The residue to notice first on this target is a phenylalanine that sits on a β-strand with its ring available to a partner, greasy neighbors on one side and charged ones on the other. A binder here has to satisfy both kinds of neighbor at once.

The target is a nucleic acid binding OB-fold domain of the tRNA/helicase type, from Pseudomonadota. No binding has been measured for anything below: structures and outcomes alike are computed.

Target sequence: MRAGARGAALAFACAIALAGCDYLPFGYTSIKEITEAPARFKGKEIKLKGKAEGATSLLGFRAFLLRDDTGEIMVVTTGELPASGASVALKGTVKSAMIIGGSSVGLRVEETKRLR

Starting binder, a three-helix minibinder: DIEEIAEKFMELLENNIHKFTKEEFEKFMEELMKEFEKLGVSERKAKLLVQIFIIAVGEKFNQ

Structure prediction before any mutation:
């Protein structure tokens, strides 16, 4: 079972890596990268961090602004709205509401997982 | 209140969105922003509320 033991160790290491990748201190996308080229992130889940502001809800949507040193972006969540000024790290997907005149409007990140 | 204004504008938009040009949509959003500001909402918060409204429009009509 020597090949099986090596295979089991590799599978276990891969499983640990997948579970822990979200919490690594790197791999964050800057907000400016998103706002300058949102199509680049289509179909991708990204990590963001920053400070939260302006948490509110309207028409059944829960949202807040997330600001880093490069810009700010709207985050839509189904989870807990952060306190103003709180440090937030999250995973999400980049979405826009519609295309008007060739431009995206309603650009936001839809949160998929709160990391902190 | 803020929710009532948003609901009224959503109803108006439901009946007319297929008719709107880009310019008419922008003007519609400016009017919504003015209504929020009449309630004493700061310009910054009114912009946030309008952005949430646009997201709601997209979810309702562009799904």
């Amino acid at each position: 079972m020597r090949a099986g033991a090596r295979g089991a160790a590799l599978a276990f290491a891969c499983a640990i890596a997948l579970a822990g990748c979200d919490y690594l201190p790197f791999g964050y996308t800057s907000i400016k990268e998103i706002t300058e080229a949102p199509a680049r992130f289509k179909g991708k889940e990204i990590k963001l961090k920053g400070k939260a502001e302006g948490a509110t809800s309207l028409l059944g949507f829960r949202a807040f602004l997330l600001r880093d040193d490069t810009g700010e972006i709207m985050v839509v969540t189904t989870g807990e709205l952060p306190a103003s000024g709180a440090s937030v790290a999250l995973k999400g997907t980049v979405k826009s509401a519609m295309i008007i005149g060739g431009s995206s409007v309603g650009l936001r990140v839809e949160e998929t997982k709160r990391l902190r | 209140d803020i929710e009532e204004i948003a609901e009224k504008f959503m109803e108006l938009l439901e009946n007319n969105i297929h008719k709107f040009t880009k310019e008419e949509f922008e003007k519609f959003m400016e009017e919504l922003m003015k209504e929020f500001e009449k309630l004493g909402v700061s310009e910054r918060k009114a912009k946030l509320l309008v952005q949430i409204f646009i997201i709601a429009v997209g979810e309702k009509f562009n799904q």

The phenylalanine is target F61. Near it lie target L58, L59, A63 and M74, all hydrophobic, and the charged pair R108 and E110. Farther out are target E53, E72 and R67, and a hydrophobic stretch from A97 to I100. The binder meets this surface mostly with helix 3, while helices 1 and 2 reach the edges. Each round below changes the reference, meaning the best design so far, and is compared with it.

## Round 1: R44M, V57H, N62Y

All three positions are near the binder's C-terminal end. In the reference, R44 on helix 3 forms salt bridges with target E53 and E72, though it also sits near the like-charged R67. V57 packs against target M98, and N62, in the final loop, hydrogen-bonds to the backbone of A97.

Once R44M, V57H and N62Y are made, the binder is predicted to grip the target far more loosely than the reference does, so the reference stays. The model settles on no dependable placement for the new side chains, so their contacts can't be read. One likely factor is charge: methionine cannot pair with two glutamates.

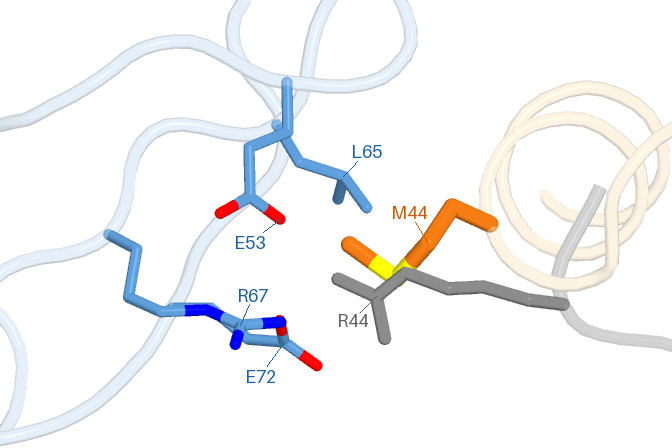
Close-up of R44M with target residues E53, L65, R67 and E72; the old side chain is gray, the new one orange and the target's residues blue. These views use one predicted model apiece and draw its polar contacts as dashes; the text goes by what most predictions agree on, which may be fewer bonds.

## Round 2: E3I, Q51W, I54L

E3, on helix 1, packs against target L58 and hydrogen-bonds to the backbone of L59. On helix 3, Q51 lies against target M74 and I54 against V105.

Entry type: variant. Change: E3I, Q51W, I54L. Predicted verdict: strongly destabilizing for binding. The reference is kept.

W51 gains plenty, touching target L65, I73 and M74 and hydrogen-bonding to the backbone of L107, while L54 keeps V105. But I3 only grazes L58, and binder F25 loses M98. Perhaps the new tryptophan contacts don't repay what is lost at the other end, including a hydrogen bond that isoleucine's side chain cannot make.

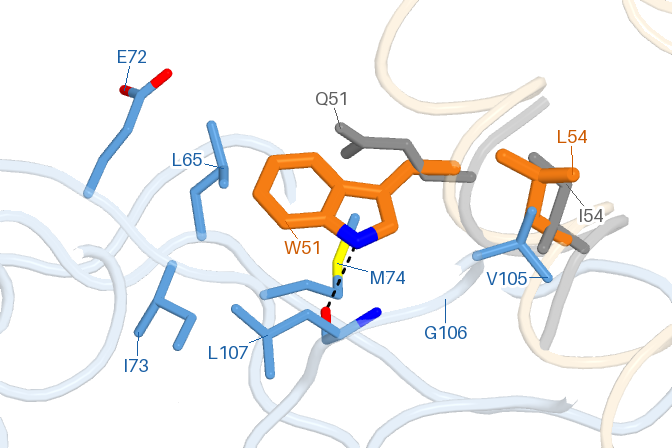
Close-up of Q51W and I54L with target residues L65, E72, I73, M74, V105, G106 and L107.

## Round 3: A6L, I54T

A6 is a small residue on helix 1, resting on target L58 and L59. I54, on helix 3, packs against V105.

Versus the reference, A6L with I54T is predicted to bind far worse, and the reference stands. L6 keeps L59 but loses L58. T54 holds V105 and adds G106. Elsewhere, E3 loses its hydrogen bond to L59, F53 leaves L59 and A56 leaves F61, although I52 picks up both L59 and F61. A plausible reading is that the bulkier leucine disturbs a close fit around L59.

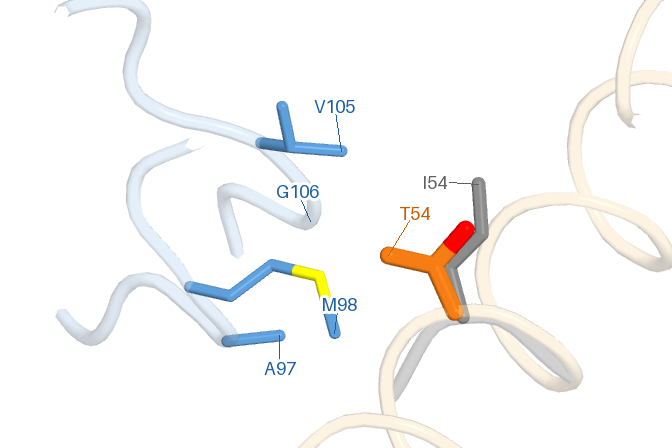
Close-up of I54T with target residues A97, M98, V105 and G106.

## Round 4: K22H, F36H, L49K

K22 and F36 are on helix 2 and make only slight contact, K22 with target I100 and G101, F36 with L58. L49, on helix 3, packs squarely on L58.

Variant K22H, F36H, L49K, scored against the target, shows a large predicted loss in affinity. The reference is unchanged. None of the three new side chains has a trustworthy modelled position, so the contacts explain little. The likeliest culprit is L49K, which puts a positive charge where a hydrophobic side chain met a leucine, but the round doesn't isolate it.

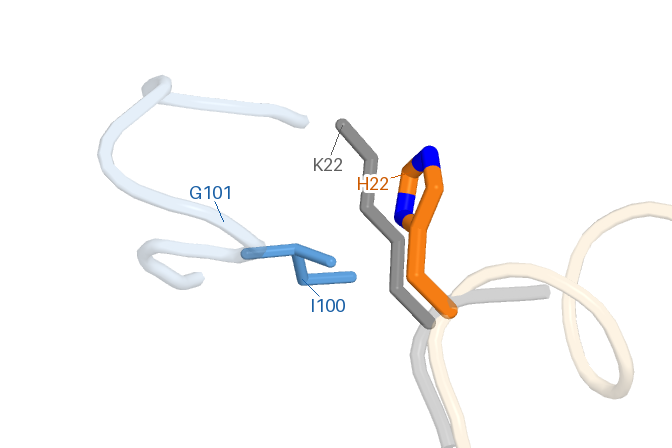
Close-up of K22H, with the variant laid onto the earlier design's pose, and target residues I100 and G101.

## Round 5: E7F, M10L, G58L

E7 and M10, on helix 1, each touch target L59 lightly. G58, near the end of helix 3, lies close to A97 and M98 without much contact.

As far as binding the target goes, E7F, M10L and G58L together are predicted to be detrimental, and the reference stays in place. F7 does pack on L59 and L58 on A97, and I52 gains F61, while L10 finds no lasting partner. Against that, E3 loses its hydrogen bond to L59, and F25 comes away from both M98 and I100. The added hydrophobic contact probably costs more than it brings.

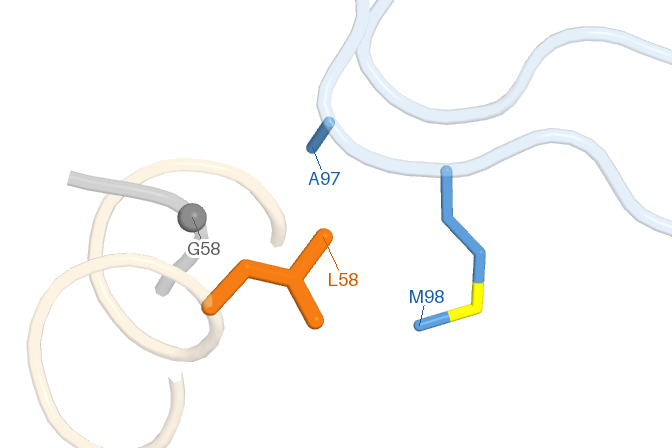
Close-up of G58L with target residues A97 and M98.

## Round 6: E3L, R44N, V57L

These positions are familiar: E3 with its hydrogen bond at target L59 and its packing on L58, R44 with its salt bridges to E53 and E72, and V57 against M98.

Here's what E3L, R44N and V57L do to this binder: they lower its predicted affinity. The reference holds. L57 keeps M98, so that swap looks mild in contact terms. L3 only brushes L58 and L59, and N44 rests on L65 with no salt bridge. Binder K47 now pairs with E72, but sits near R67. Helix 1 also suffers, as A6 loses both leucines. Asparagine carries no charge, which probably matters beside two glutamates.

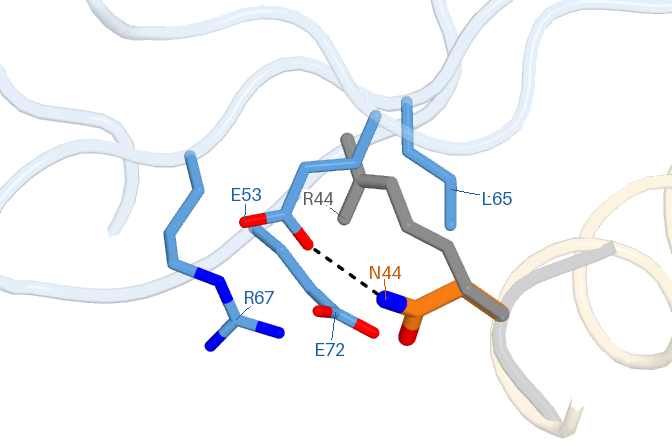
Close-up of R44N, with the old binder laid onto the new pose, and target residues E53, L65, R67 and E72.

## Round 7: E7A, A56Q

E7 touches target L59 only lightly. A56, on helix 3, is a small residue tucked against L59 and F61.

Once E7A and A56Q are made, the binder is expected to grip the target more loosely than the reference does, which therefore stays. Q56 still packs on F61 and gains a hydrogen bond to the backbone of L59, while A7 touches nothing steadily. The losses are nearby: E3 gives up its own hydrogen bond to L59, and A6 and I52 both leave L58. The longer, polar glutamine may crowd this greasy patch.

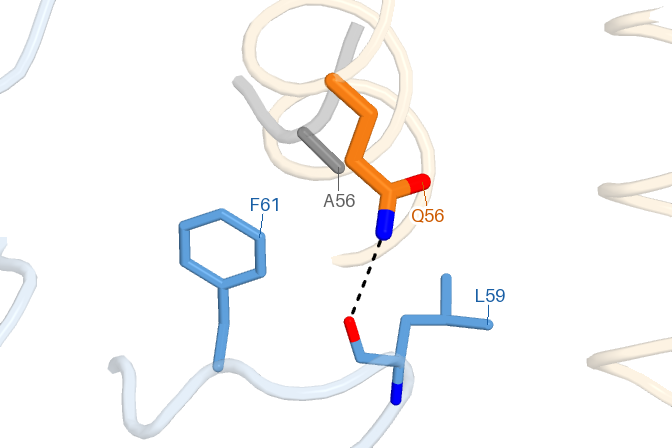
Close-up of A56Q with target residues L59 and F61.

## Round 8: E7R, K22A

Both positions are at the margins. E7 grazes target L59, and K22 grazes I100 and G101.

Entry type: variant. Change: E7R, K22A. Predicted verdict: about neutral for binding. With no clear gain, the reference is not replaced. R7 still only grazes L59, A22 now packs on I100, and F25 loses M98. Where the original side chains touch so little, there is probably little to lose by replacing them.

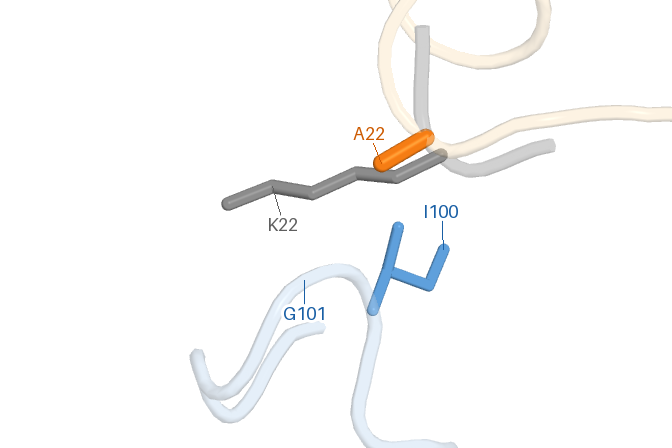
Close-up of K22A with target residues I100 and G101.

## Round 9: F36M, G58R, E59L

F36 touches target L58 faintly, and G58 does the same with A97 and M98. E59, late in helix 3, does more: it packs on F61 and forms a salt bridge with R108, though it sits near the like-charged E110.

Versus the reference, F36M, G58R and E59L together are predicted to bind far worse, so nothing is carried forward. R58 packs on A97 and hydrogen-bonds to its backbone, and L59 still covers F61. M36 changes little. But L48 leaves G54 and V57 leaves M98. Leucine also cannot replace the charge pairing with R108, and the arginine adds positive charge to a neighborhood that already has some.

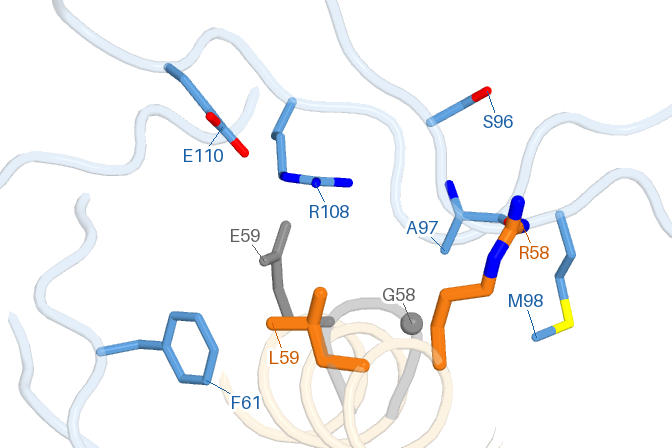
Close-up of E59L and G58R with target residues F61, S96, A97, M98, R108 and E110.

## Round 10: E7Q, L48F, E59H

E7 is again the light contact at target L59. L48, in the middle of helix 3, packs on G54, T56, L65 and M74. E59 has F61, its salt bridge with R108 and its awkward neighbor E110.

Variant E7Q, L48F, E59H, scored against the target, shows a predicted gain in affinity. It becomes the new reference, with all three changes carried forward. F48 lies against T56, A63, F64, L65 and M74, a broader hydrophobic surface than leucine covered. H59 keeps F61 but gives up the salt bridge, and Q7 still only skims L59. The larger aromatic ring is the likeliest contributor, though the three changes are not separated.

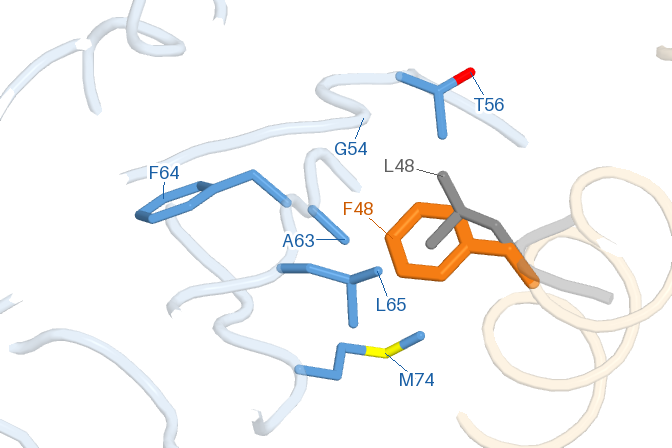
Close-up of L48F with target residues G54, T56, A63, F64, L65 and M74.

## Round 11: I55V, G58D

In the new reference, I55 on helix 3 packs on target F61 and R108, and G58 comes near M98 without settling on it.

As far as binding the target goes, I55V with G58D is predicted to be beneficial, and the pair joins the reference. V55 keeps F61 and R108 and adds V76. D58 packs on A97 and forms a salt bridge with R108, and H59 now hydrogen-bonds to E110. A negative side chain facing R108 is a sensible match, and it may restore the pairing that was given up at position 59.

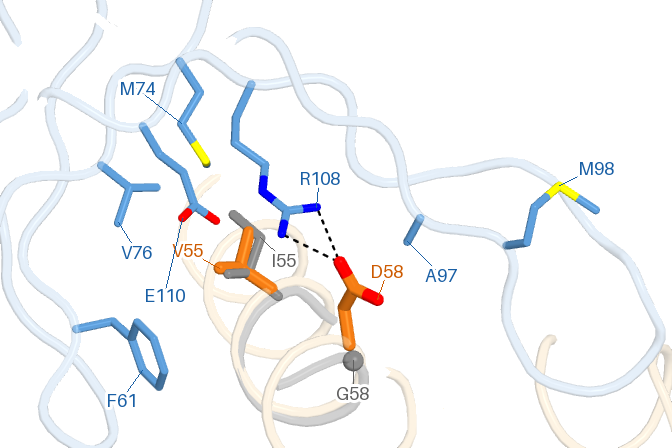
Close-up of I55V and G58D with target residues F61, M74, V76, A97, M98, R108 and E110.

## Round 12: A6W, I17A, F48H

A6 rests on target L58 and L59, I17 on helix 1 just reaches I100, and F48 covers T56, A63, F64, L65 and M74.

Here's what A6W, I17A and F48H do to this binder: they lower its predicted affinity by a large margin. The reference stays. W6 keeps both leucines, and A17 touches nothing steadily. H48 gains a hydrogen bond to the backbone of G54 but loses T56 and A63, while E3 drops its hydrogen bond and L49 and I52 leave L58. Histidine is smaller and more polar than phenylalanine, so it probably suits this greasy surface less.

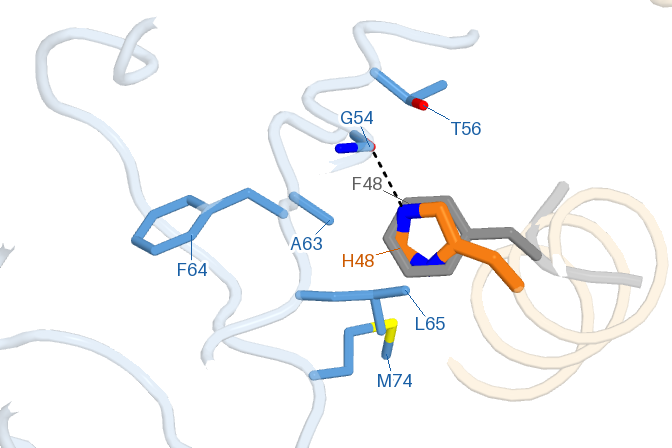
Close-up of F48H with target residues G54, T56, A63, F64, L65 and M74.

## Round 13: F25A, A56D

F25, on helix 2, packs on target I99 and I100. A56 sits against L59 and F61.

Once F25A and A56D are made, the binder is predicted to grip the target far more loosely than the reference does, and the reference remains. The modelled pose is too uncertain to read new contacts from. Still, one change removes an aromatic ring from two isoleucines and the other sets a charge against hydrophobic residues, so a loss is unsurprising.

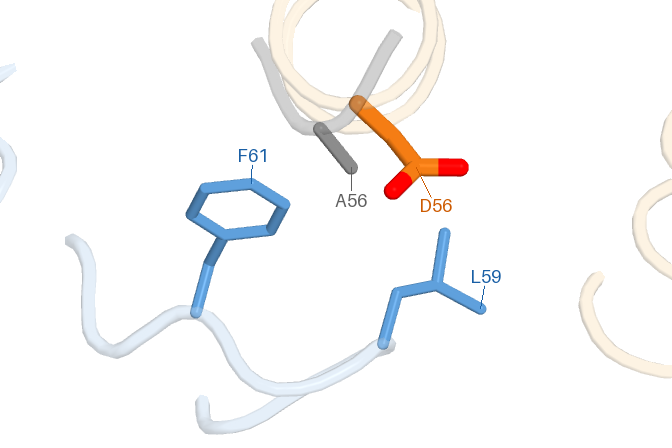
Close-up of A56D with target residues L59 and F61.

## Round 14: E3F, L49F, F53M

E3 hydrogen-bonds to the backbone of target L59, L49 packs on L58, and F53, also on helix 3, packs on L59.

Entry type: variant. Change: E3F, L49F, F53M. Predicted verdict: destabilizing for binding. The reference is retained. F49 covers T56 as well as L58, M53 keeps L59, and M10, I17 and I52 each gain a contact. Only F3 is left without a steady partner. On contacts alone this looks fair, so they don't fully explain the result; the missing E3 hydrogen bond is one candidate.

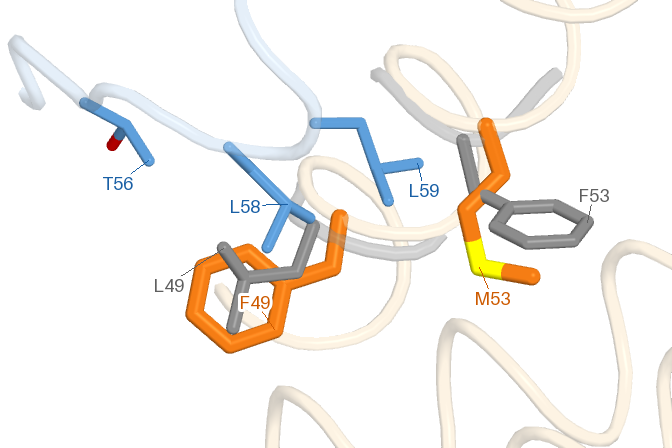
Close-up of L49F and F53M with target residues T56, L58 and L59.

## Round 15: A6Q, F25Q, Q51I

A6 lies on target L58 and L59, F25 on I99 and I100, and Q51 on M74.

Versus the reference, A6Q, F25Q and Q51I together are predicted to bind far worse, and the reference is untouched. No reliable placement emerges for the new side chains. Two of the changes put a polar amide against purely hydrophobic neighbors, which is the likelier source of trouble, though Q51I can't be cleared.

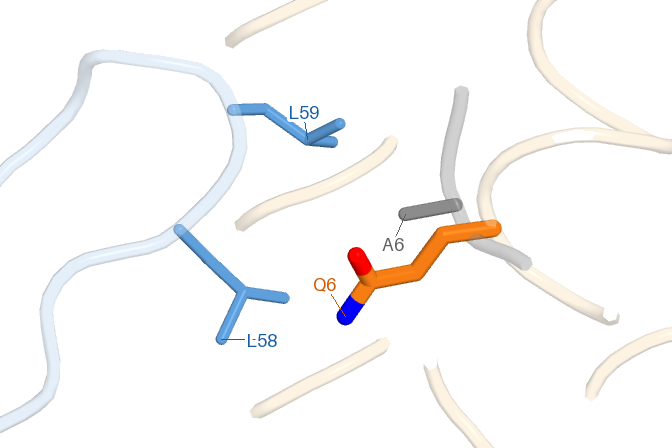
Close-up of A6Q with target residues L58 and L59.

## Round 16: E3W, L13V, N62M

E3 and N62 each hydrogen-bond to target backbone, E3 at L59 and N62 at M98. L13, on helix 1, has no steady contact with the target.

Variant E3W, L13V, N62M, scored against the target, shows a predicted loss in affinity. The reference stays. W3 packs on both L58 and L59, and K45 and I52 gain contacts with T56, but M62 merely brushes M98. Two side-chain hydrogen bonds are gone, and hydrophobic bulk probably doesn't make up for them.

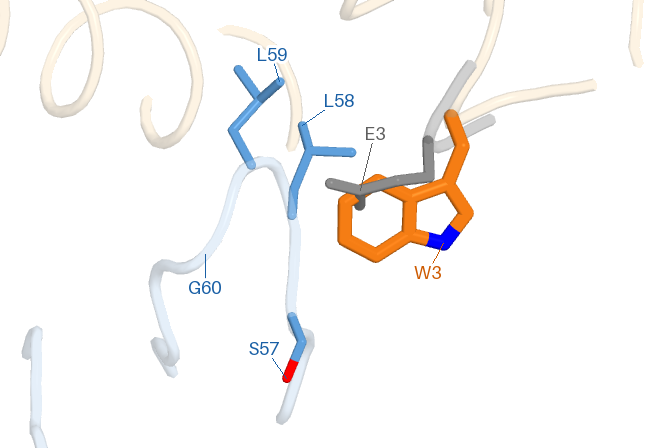
Close-up of E3W with target residues S57, L58, L59 and G60.

## Round 17: E3A, K45T, I52L

E3 again supplies its hydrogen bond at target L59. K45, on helix 3, lightly touches T56, and I52 packs on L58 and A63.

As far as binding the target goes, E3A, K45T and I52L together are predicted to be detrimental, and the reference is kept. L52 holds its old contacts and adds M74, so it doesn't look like the weak point. A3 only grazes L58, T45 reaches nothing, L49 leaves L58 and F25 leaves I100. Alanine has no polar group to replace the lost hydrogen bond.

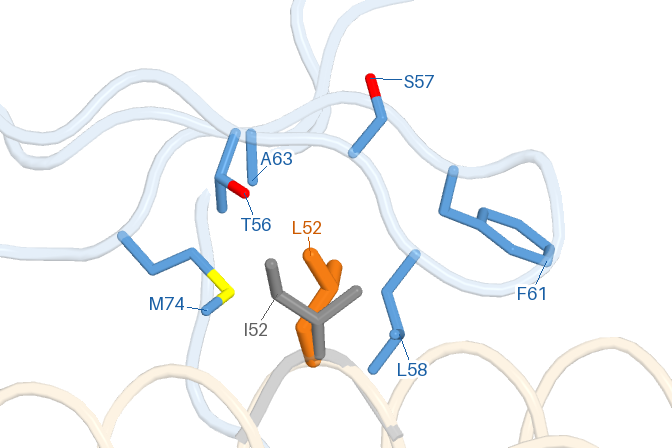
Close-up of I52L with target residues T56, S57, L58, F61, A63 and M74.

## Round 18: E3W, F25M

E3 holds the backbone of target L59, and F25 packs on I99 and I100.

Here's what E3W and F25M do to this binder: they lower its predicted affinity, leaving the reference as it was. W3 packs on L59, and E26 and I52 pick up I100 and T56. M25, however, finds no steady contact at all. Losing the aromatic ring from the isoleucine pair is a likely part of the cost, along with the E3 hydrogen bond.

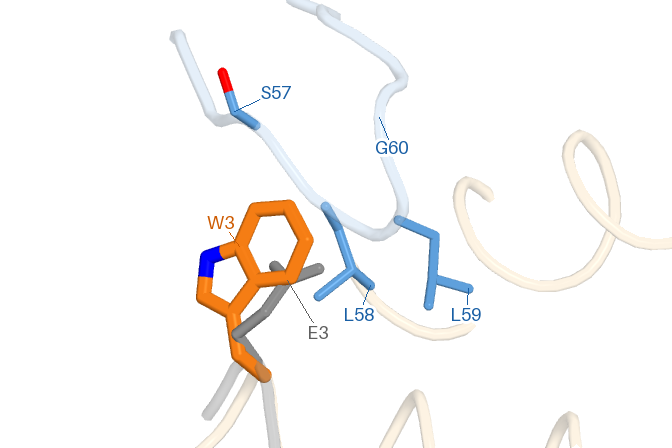
Close-up of E3W with target residues S57, L58, L59 and G60.

## The best design

The overall best is the reference set in round 11. It carries E7Q, L48F, I55V, G58D and E59H, and is predicted to bind far better than the starting design.

Final binder: DIEEIAQKFMELLENNIHKFTKEEFEKFMEELMKEFEKLGVSERKAKFLVQIFIVAVDHKFNQ

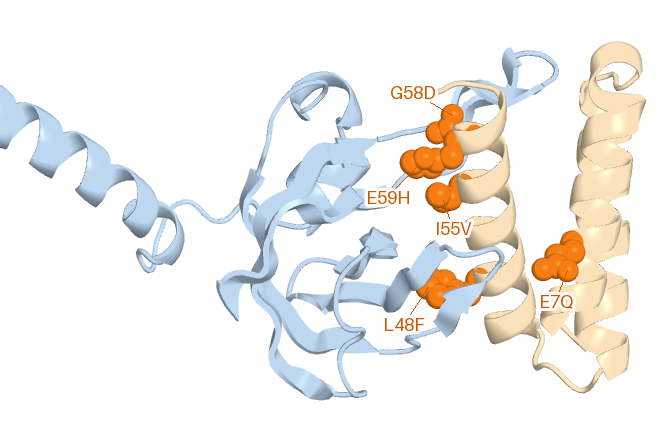
The whole final complex, with the target in pale blue, the binder in pale orange and the side chains that differ from the start as orange spheres.

## What this target wants from a binder

Every round combines changes, so these lessons are leanings, not proofs.

The predictions favor a broad hydrophobic face on helix 3. Position 48 is best served by a large aromatic, which spreads over target T56, A63, F64, L65 and M74; histidine there came with a large predicted loss. Hydrophobic residues at 49, 52, 53 and 54 serve L58, A63, L59 and V105, and even conservative swaps there never came with a gain. At 55, valine suits F61 and V76. Positions 6 and 56 favor small alanine near L59: larger or polar replacements all appeared in losing rounds.

Charge belongs at the edges. The predictions favor arginine at 44, facing E53 and E72, and aspartate at 58, facing R108, with histidine at 59 beside F61 and E110. Leucine and arginine at 58 both came with losses.

On the flanks, keep phenylalanine at 25 for I99 and I100. Keep glutamate at 3 and asparagine at 62 for their hydrogen bonds to target backbone; every hydrophobic substitute at 3 came in a losing round, even when it packed well. Position 7 tolerates polar residues.

Above all, avoid trading a well-matched polar contact for extra grease, and avoid placing polar or charged groups against the leucines and isoleucines. A new contact is worth having only if the rest of the interface stays in place.